Target, acetolactate synthase from Roseobacteraceae (possibly a single domain): MSFVAAFAFTASFAVHPVIEVPSGQPLELYEVLVDEVGAEAWVRFRFLAPDISRLGGTVSFADAEGDLAYLCAQVALPYLSEFALSADVVAVTLLDRPVEFGQSDPDATQFIDVFRVTSGSCIWEGL

Starting binder, a nanobody: QVQLQESGGGLVQPGGSLRLSCAASGLTSRNYYMSWYRQAPGKERELVATTRSLGDTVQYADSVKGRFTISRDNAKNTVSLQMNSLKPEDTAVYYCNLRDFPNELETNYWGQGTQVTVSS

Folding the sequences together gives this model.
Amino acid sequence: MSFVAAFAFTASFAVHPVIEVPSGQPLELYEVLVDEVGAEAWVRFRFLAPDISRLGGTVSFADAEGDLAYLCAQVALPYLSEFALSADVVAVTLLDRPVEFGQSDPDATQFIDVFRVTSGSCIWEGL
Amino acid sequence: QVQLQESGGGLVQPGGSLRLSCAASGLTSRNYYMSWYRQAPGKERELVATTRSLGDTVQYADSVKGRFTISRDNAKNTVSLQMNSLKPEDTAVYYCNLRDFPNELETNYWGQGTQVTVSS
Repeated sequence: MSFVAAFAFTASFAVHPVIEVPSGQPLELYEVLVDEVGAEAWVRFRFLAPDISRLGGTVSFADAEGDLAYLCAQVALPYLSEFALSADVVAVTLLDRPVEFGQSDPDATQFIDVFRVTSGSCIWEGL
Repeated sequence: QVQLQESGGGLVQPGGSLRLSCAASGLTSRNYYMSWYRQAPGKERELVATTRSLGDTVQYADSVKGRFTISRDNAKNTVSLQMNSLKPEDTAVYYCNLRDFPNELETNYWGQGTQVTVSS
């Protein structure tokens, strides 16, 4: 049985540098949520990435696969350290438009990967 | 809704090969993980191999690396596990798993399992 306790911590802190990802696509951090899935602490990093859109976007999942891992390592882990957050799992989500967490939008495109956080590393295990 | 059907299990001698298949039906999602797990009598279920529905990333349990190969056929929503150089320790019920993230929320689907027995 999953317990979902979402704590919305909006990115109202200091301006971050431009996020440069391997694909070169534009994206920005939209929302960081603290969550609990089963007995595990999850921290969800949600990014707006308009170019993944099914309706004219040029970035496929294959193009963005490296971006997801990169964002975990280069954005999520430093963020966790800066704000003293603990996570068993980091979820990285790209969305082509703003969508409330857990809500359905049939026109929205979502790319998501989840990573286990171990010894300062993001590990994709196919959880 | 989503249903998984495994096939390809059986009895094989040590050193032999088997190929498992898992077909997914009722799937509306494009971004999901498909995996094989196994459970031997008296043991916990363990991950064997996993792949994404999209992209090229795969992962294997250390105990099967170099002997097992996971592959997928997206036109048929099917994942397969080629098992070579089978050992008695590979004897287990093998389960197909599909892990989806509808609206970012994790949902797991499981097949009924297929028996693999490695014995002389």

The site spanned a helix bearing the target's Phe61 and Glu65, strands carrying Arg44, Arg46 and Gln110 to Val114, and loops around Phe101 and Trp124. The binder met it with three loops, CDR1, CDR2 and CDR3. Numbering is sequential along each chain, not by an antibody scheme, and both chains had a Phe101. All structures and binding effects here were computed, and none has been checked by experiment.

## Round 1: F101G/N103S

F101G/N103S sharply reduced predicted binding. The binder's Phe101 had rested against the target's Ile112 and Val114, and binder Asn103 against the target loop from Gly102 to Ser104. The variant could not be placed reliably. Losing the aromatic ring was a plausible cause, but the two mutations were not separated.

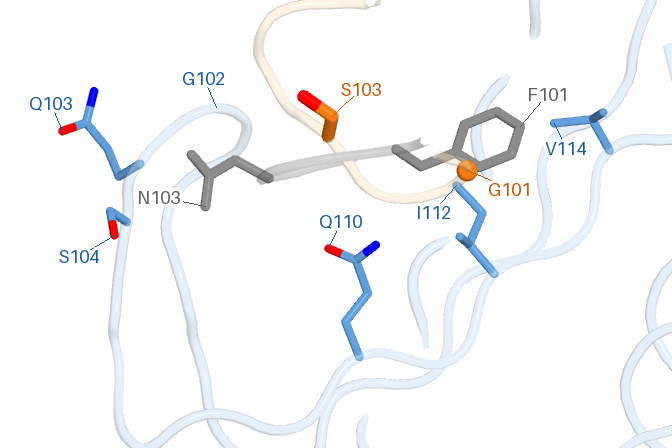
F101G/N103S laid onto the earlier pose near target Gly102 to Ser104, Ile112 and Val114, with old side chains gray, new ones orange and target residues blue. Dashes in these pictures mark polar contacts in a single prediction; the text follows the consensus of the predictions, so the two can differ.

## Round 2: G55D

G55D ranked worse than the starting design. In CDR2, Gly55 had only grazed the target's Glu65. Aspartate added contact with target Phe61 but brought a negative charge near Glu65, and repulsion probably outweighed the extra packing.

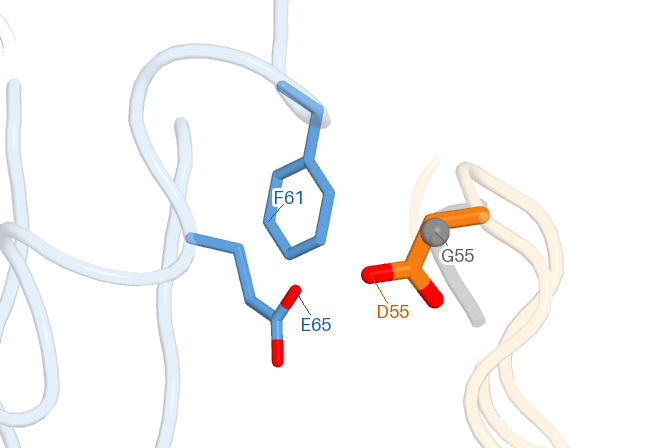
G55D beside target Phe61 and Glu65.

## Round 3: N31D/F101I

With N31D/F101I, computed binding went down steeply. Asn31 in CDR1 had touched the target's Phe61 and hydrogen-bonded to its Ile112 backbone. Aspartate lacks asparagine's side-chain hydrogen-bond donor, and isoleucine lacks phenylalanine's reach. Either could have mattered, but no dependable pose emerged to show how.

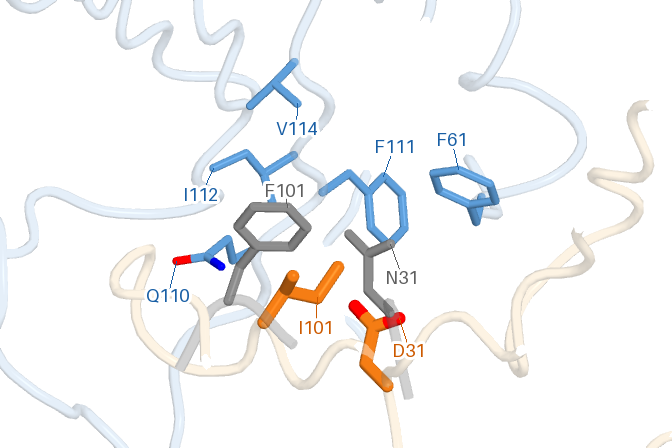
N31D/F101I with target Phe61, Gln110, Phe111, Ile112 and Val114.

## Round 4: F101N

F101N was predicted to weaken binding greatly. The binder's new asparagine kept the backbone hydrogen bond to target Gln110 and contact with Ile112, but lost Val114. Binder Tyr33 also lost its contacts with Val114. This single mutation suggested that a large nonpolar side chain was needed over that hydrophobic patch, and that the backbone bond alone was insufficient.

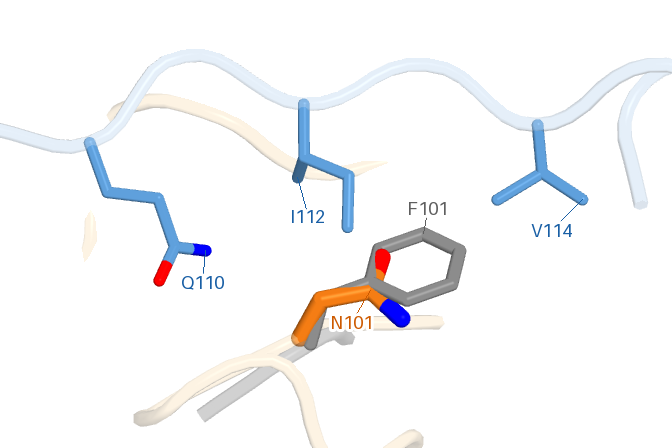
F101N against target Gln110, Ile112 and Val114.

## Round 5: S53G/L54Q

S53G/L54Q improved predicted binding and became the best design so far. Binder position 53 made no lasting target contact in either form, and Gln54 lay against target Phe61 as leucine had.

Nearby, the backbone of binder Asp56 gained a hydrogen bond to target Glu65, while binder Asn31 switched its bond from the target's Ile112 backbone to that of Gln110. Binder Arg99 lost its bond to target Leu127. Glycine may have let CDR2 settle differently, though neither mutation was tested alone.

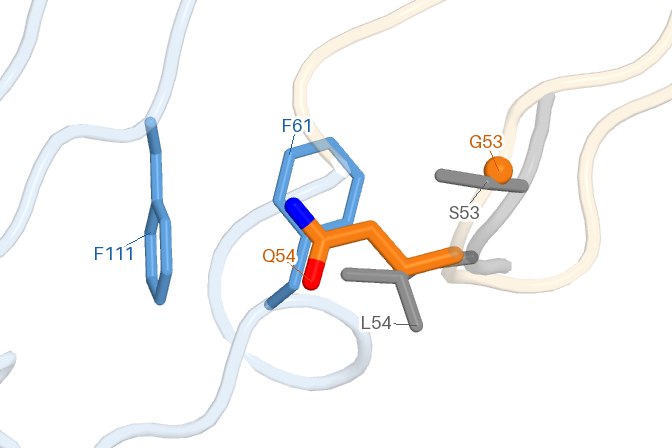
S53G/L54Q near target Phe61 and Phe111.

## Round 6: T50V/R52Q/V58T

Computed binding went up with T50V/R52Q/V58T, and all three were carried forward. Binder Val50 offered a nonpolar surface to the target's Trp124 and Gly126, where threonine had met Trp124 and Glu125. Binder Gln52 gave up arginine's salt bridges to target Glu65 and Asp113, but hydrogen-bonded to Asp113 and stayed against Phe61 and Trp124. Binder position 58 remained marginal. The gain belonged to the set, but those salt bridges were evidently dispensable.

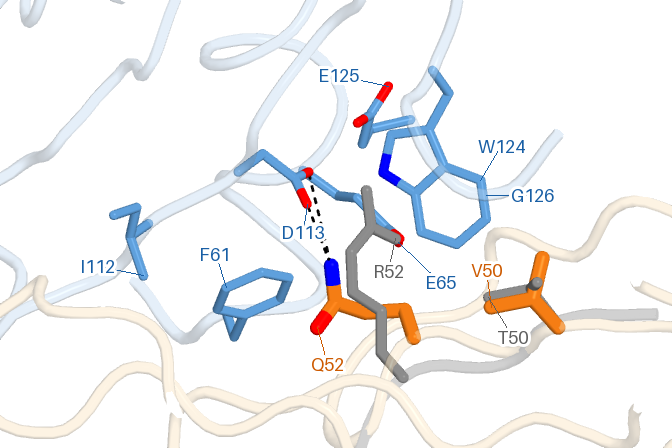
T50V/R52Q among target Phe61, Glu65, Asp113, Trp124 and Gly126.

## Round 7: Q59S/F101I/E104Q

Q59S/F101I/E104Q ranked far worse than the best design so far. Binder Glu104 had formed a salt bridge with target Arg46 and hydrogen bonds with Thr93 and Arg44; glutamine made only glancing contacts. Binder Ile101 held target Ile112 but lost Gln110 and Val114, while binder Ser59 still met target Trp124. The whole pose shifted, perhaps because two CDR3 anchors loosened together.

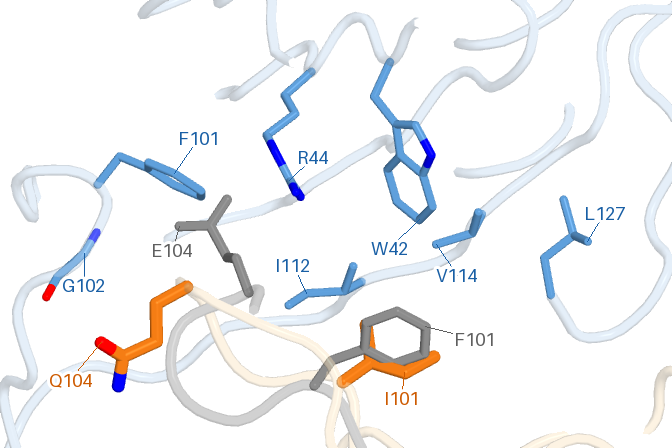
F101I/E104Q with target Arg44, Phe101, Ile112 and Val114.

## Round 8: R99K

R99K was predicted to strengthen binding and was kept. In CDR3, Arg99 had only brushed the target's Trp42 and Val114. Lysine lay against target Leu127 and hydrogen-bonded to its backbone, while binder Tyr33 traded packing against Val114 for Leu127. A closer fit to the end of the target chain may have accounted for the gain.

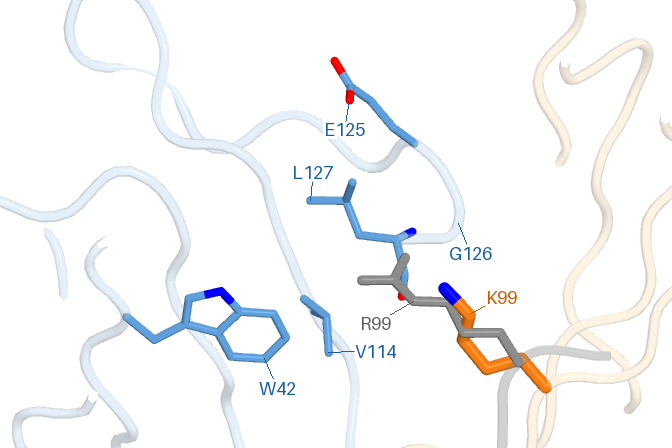
R99K near target Trp42, Val114 and Leu127.

## Round 9: Q52R/E104S/L105I

Predicted binding was greatly reduced by Q52R/E104S/L105I. Binder Arg52 regained its salt bridges, but the backbones of binder Asp56 and Thr57 lost their bonds to target Glu65. Binder Ser104 replaced the salt bridge to target Arg46 with a hydrogen bond and no longer reached Thr93. Binder Ile105 kept contact with target Phe101 and added Gly102. New contacts elsewhere, including a salt bridge from binder Glu106 to target Arg44, did not compensate, and no one mutation could be blamed.

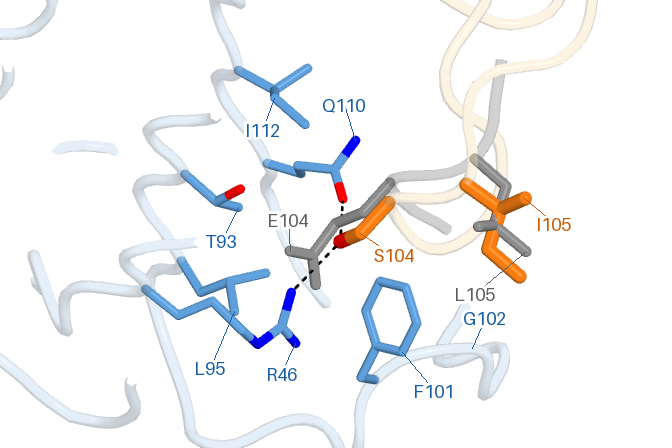
E104S/L105I beside target Arg46, Thr93, Phe101 and Gln110.

## Round 10: Y33N/N103H

Y33N/N103H sent computed binding far down. Tyr33 in CDR1 had hydrogen-bonded to the target's Asp113 and Val114 backbone while lying against Trp124, Gly126 and Leu127. Asparagine was probably too short to do the same, and histidine at binder position 103 may have fitted the target's Gly102 loop poorly. Without a trustworthy pose, both explanations stayed open.

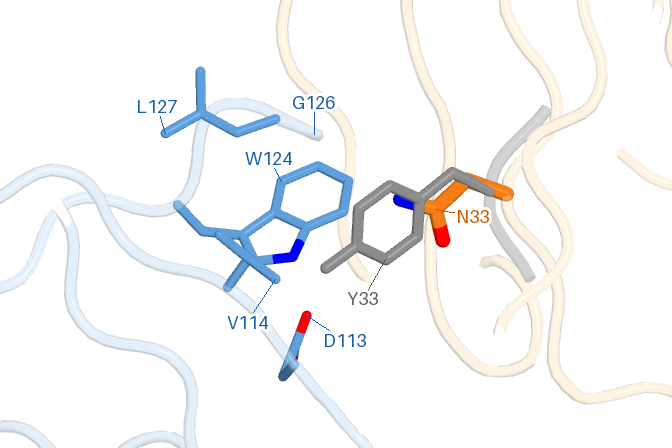
Y33N laid onto the earlier pose, with target Asp113, Val114 and Trp124.

## Round 11: Q52K

Q52K reduced predicted binding. The binder's lysine formed salt bridges with target Glu65 and Asp113 and still touched Phe61 and Trp124. However, binder Asn31 lost Phe61, and binder Asp56 lost its backbone bond to Glu65. Burying a charge means stripping away water, and the salt bridges may not have repaid both that cost and the disturbed neighbors.

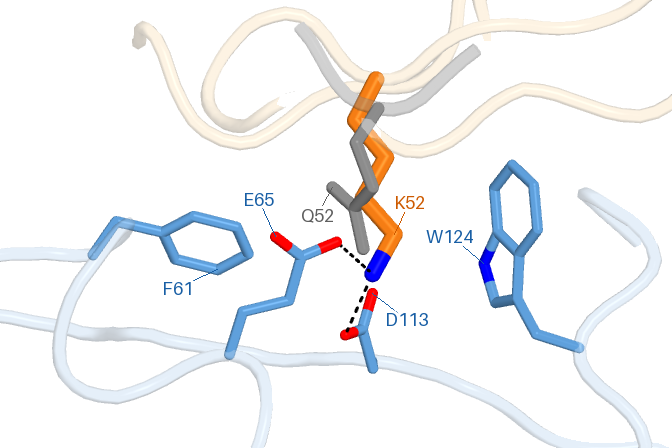
Q52K among target Phe61, Glu65, Asp113 and Trp124.

## Round 12: N31W

The N31W variant ranked far worse. Binder Asn31 had fitted against the target's Phe61 and Phe111 and bonded to its Ile112 backbone, whereas tryptophan found no stable contact. Although the surroundings were aromatic, the space apparently suited a small polar side chain better than a bulky ring system.

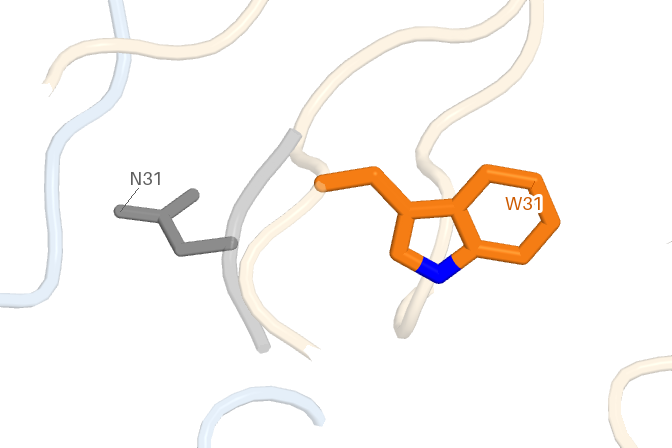
N31W with the old binder laid onto the new pose and no target residue near enough to draw.

## Round 13: Y33N

On its own, Y33N was predicted to weaken binding severely. Binder Asn33 lost the hydrogen bonds to target Asp113 and Val114 and merely skimmed Trp124, Gly126 and Leu127. Tyrosine seemed to supply both a broad packing surface and the reach to bond with the strand. This mutation could therefore have explained round 10 without any contribution from N103H.

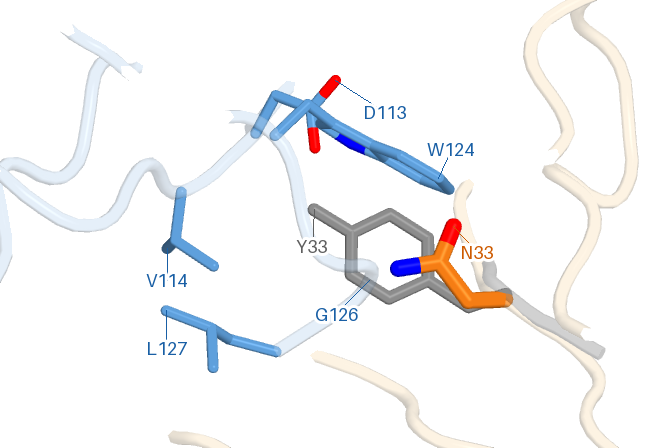
Y33N facing target Asp113, Val114, Trp124, Gly126 and Leu127.

## Round 14: V50Y/F101L

Computed binding fell sharply with V50Y/F101L, and the binder's placement became uncertain. Tyrosine at binder position 50 may have crowded target Trp124, while leucine at binder position 101 may have covered target Ile112 and Val114 less well than phenylalanine. Their effects could not be told apart.

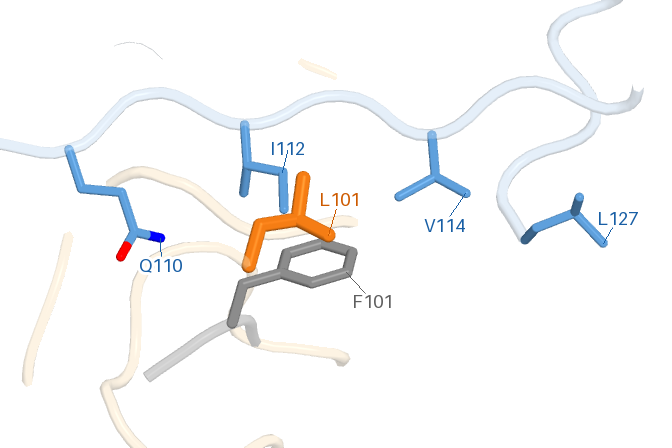
F101L laid onto the earlier pose near target Gln110, Ile112 and Val114.

## Round 15: R30G/Q52K

R30G/Q52K ranked worse than the best design so far. Removing binder Arg30 took a positive charge away from target Arg54, and binder Lys52 again paired with target Glu65 and Asp113. As in round 11, binder Asp56 lost its backbone bond to Glu65. Any relief of repulsion appeared too small to offset the lysine.

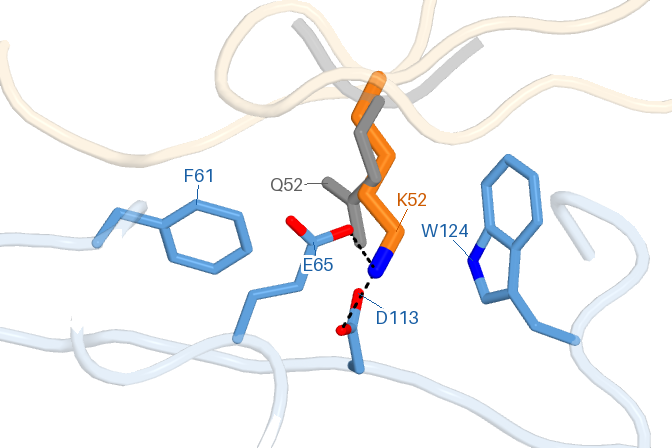
Q52K beside target Phe61, Glu65, Asp113 and Trp124.

## Round 16: R30N/K99R

With R30N/K99R, predicted binding was reduced. Binder Asn30 had no persistent target contact, while binder Arg99 bonded to the backbones of target Gly126 and Leu127. Binder Asn31 lost its packing against target Phe61, as did binder Tyr33 against Leu127. Since arginine could also reach Leu127, that bond alone did not explain lysine's advantage in round 8.

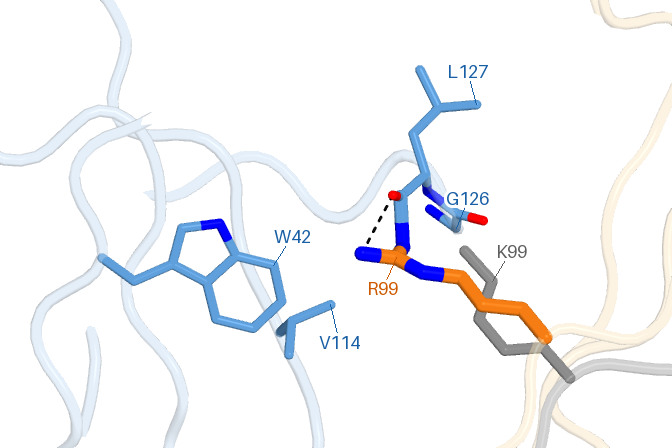
K99R near target Trp42, Val114, Gly126 and Leu127.

## The resulting design

The best design overall came from round 8. It carried T50V/R52Q/S53G/L54Q/V58T/R99K, ranked far better than the start and had a confidently predicted interface.

Final binder: QVQLQESGGGLVQPGGSLRLSCAASGLTSRNYYMSWYRQAPGKERELVAVTQGQGDTTQYADSVKGRFTISRDNAKNTVSLQMNSLKPEDTAVYYCNLKDFPNELETNYWGQGTQVTVSS

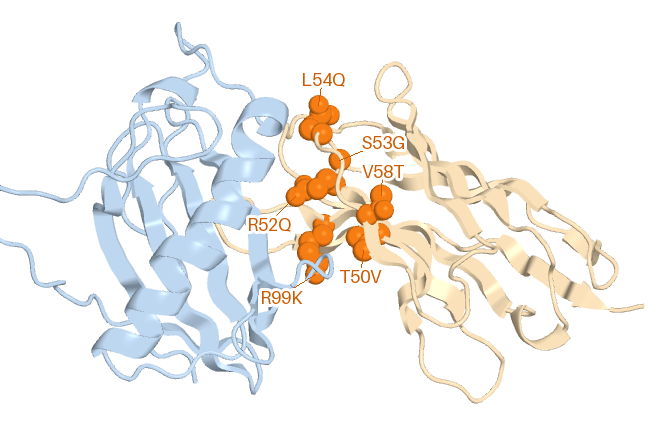
The final complex, with the target pale blue, the binder pale orange and side chains that differ from the start as orange spheres.

## What the target wanted

The predictions favored two aromatic anchors on the binder: Tyr33, spanning the target's Asp113 and Trp124 region, and Phe101, covering its Ile112 and Val114. They also favored a small amide at binder position 31, bonded to the target backbone. An acidic binder Glu104 facing target Arg46 looked worth keeping, although it was changed only alongside other mutations.

Around that core, the predictions preferred neutral Gln52 and, near target Leu127, Lys99. The binder's compact nonpolar Val50, flexible Gly53 and polar Gln54 and Thr58 were supported only as parts of groups.

The changes to avoid in the binder were shrinking either aromatic anchor, adding bulk at 31, placing an acid at 55 beside target Glu65, and restoring a positive charge at 52. On this surface, extra salt bridges did not guarantee better predicted binding.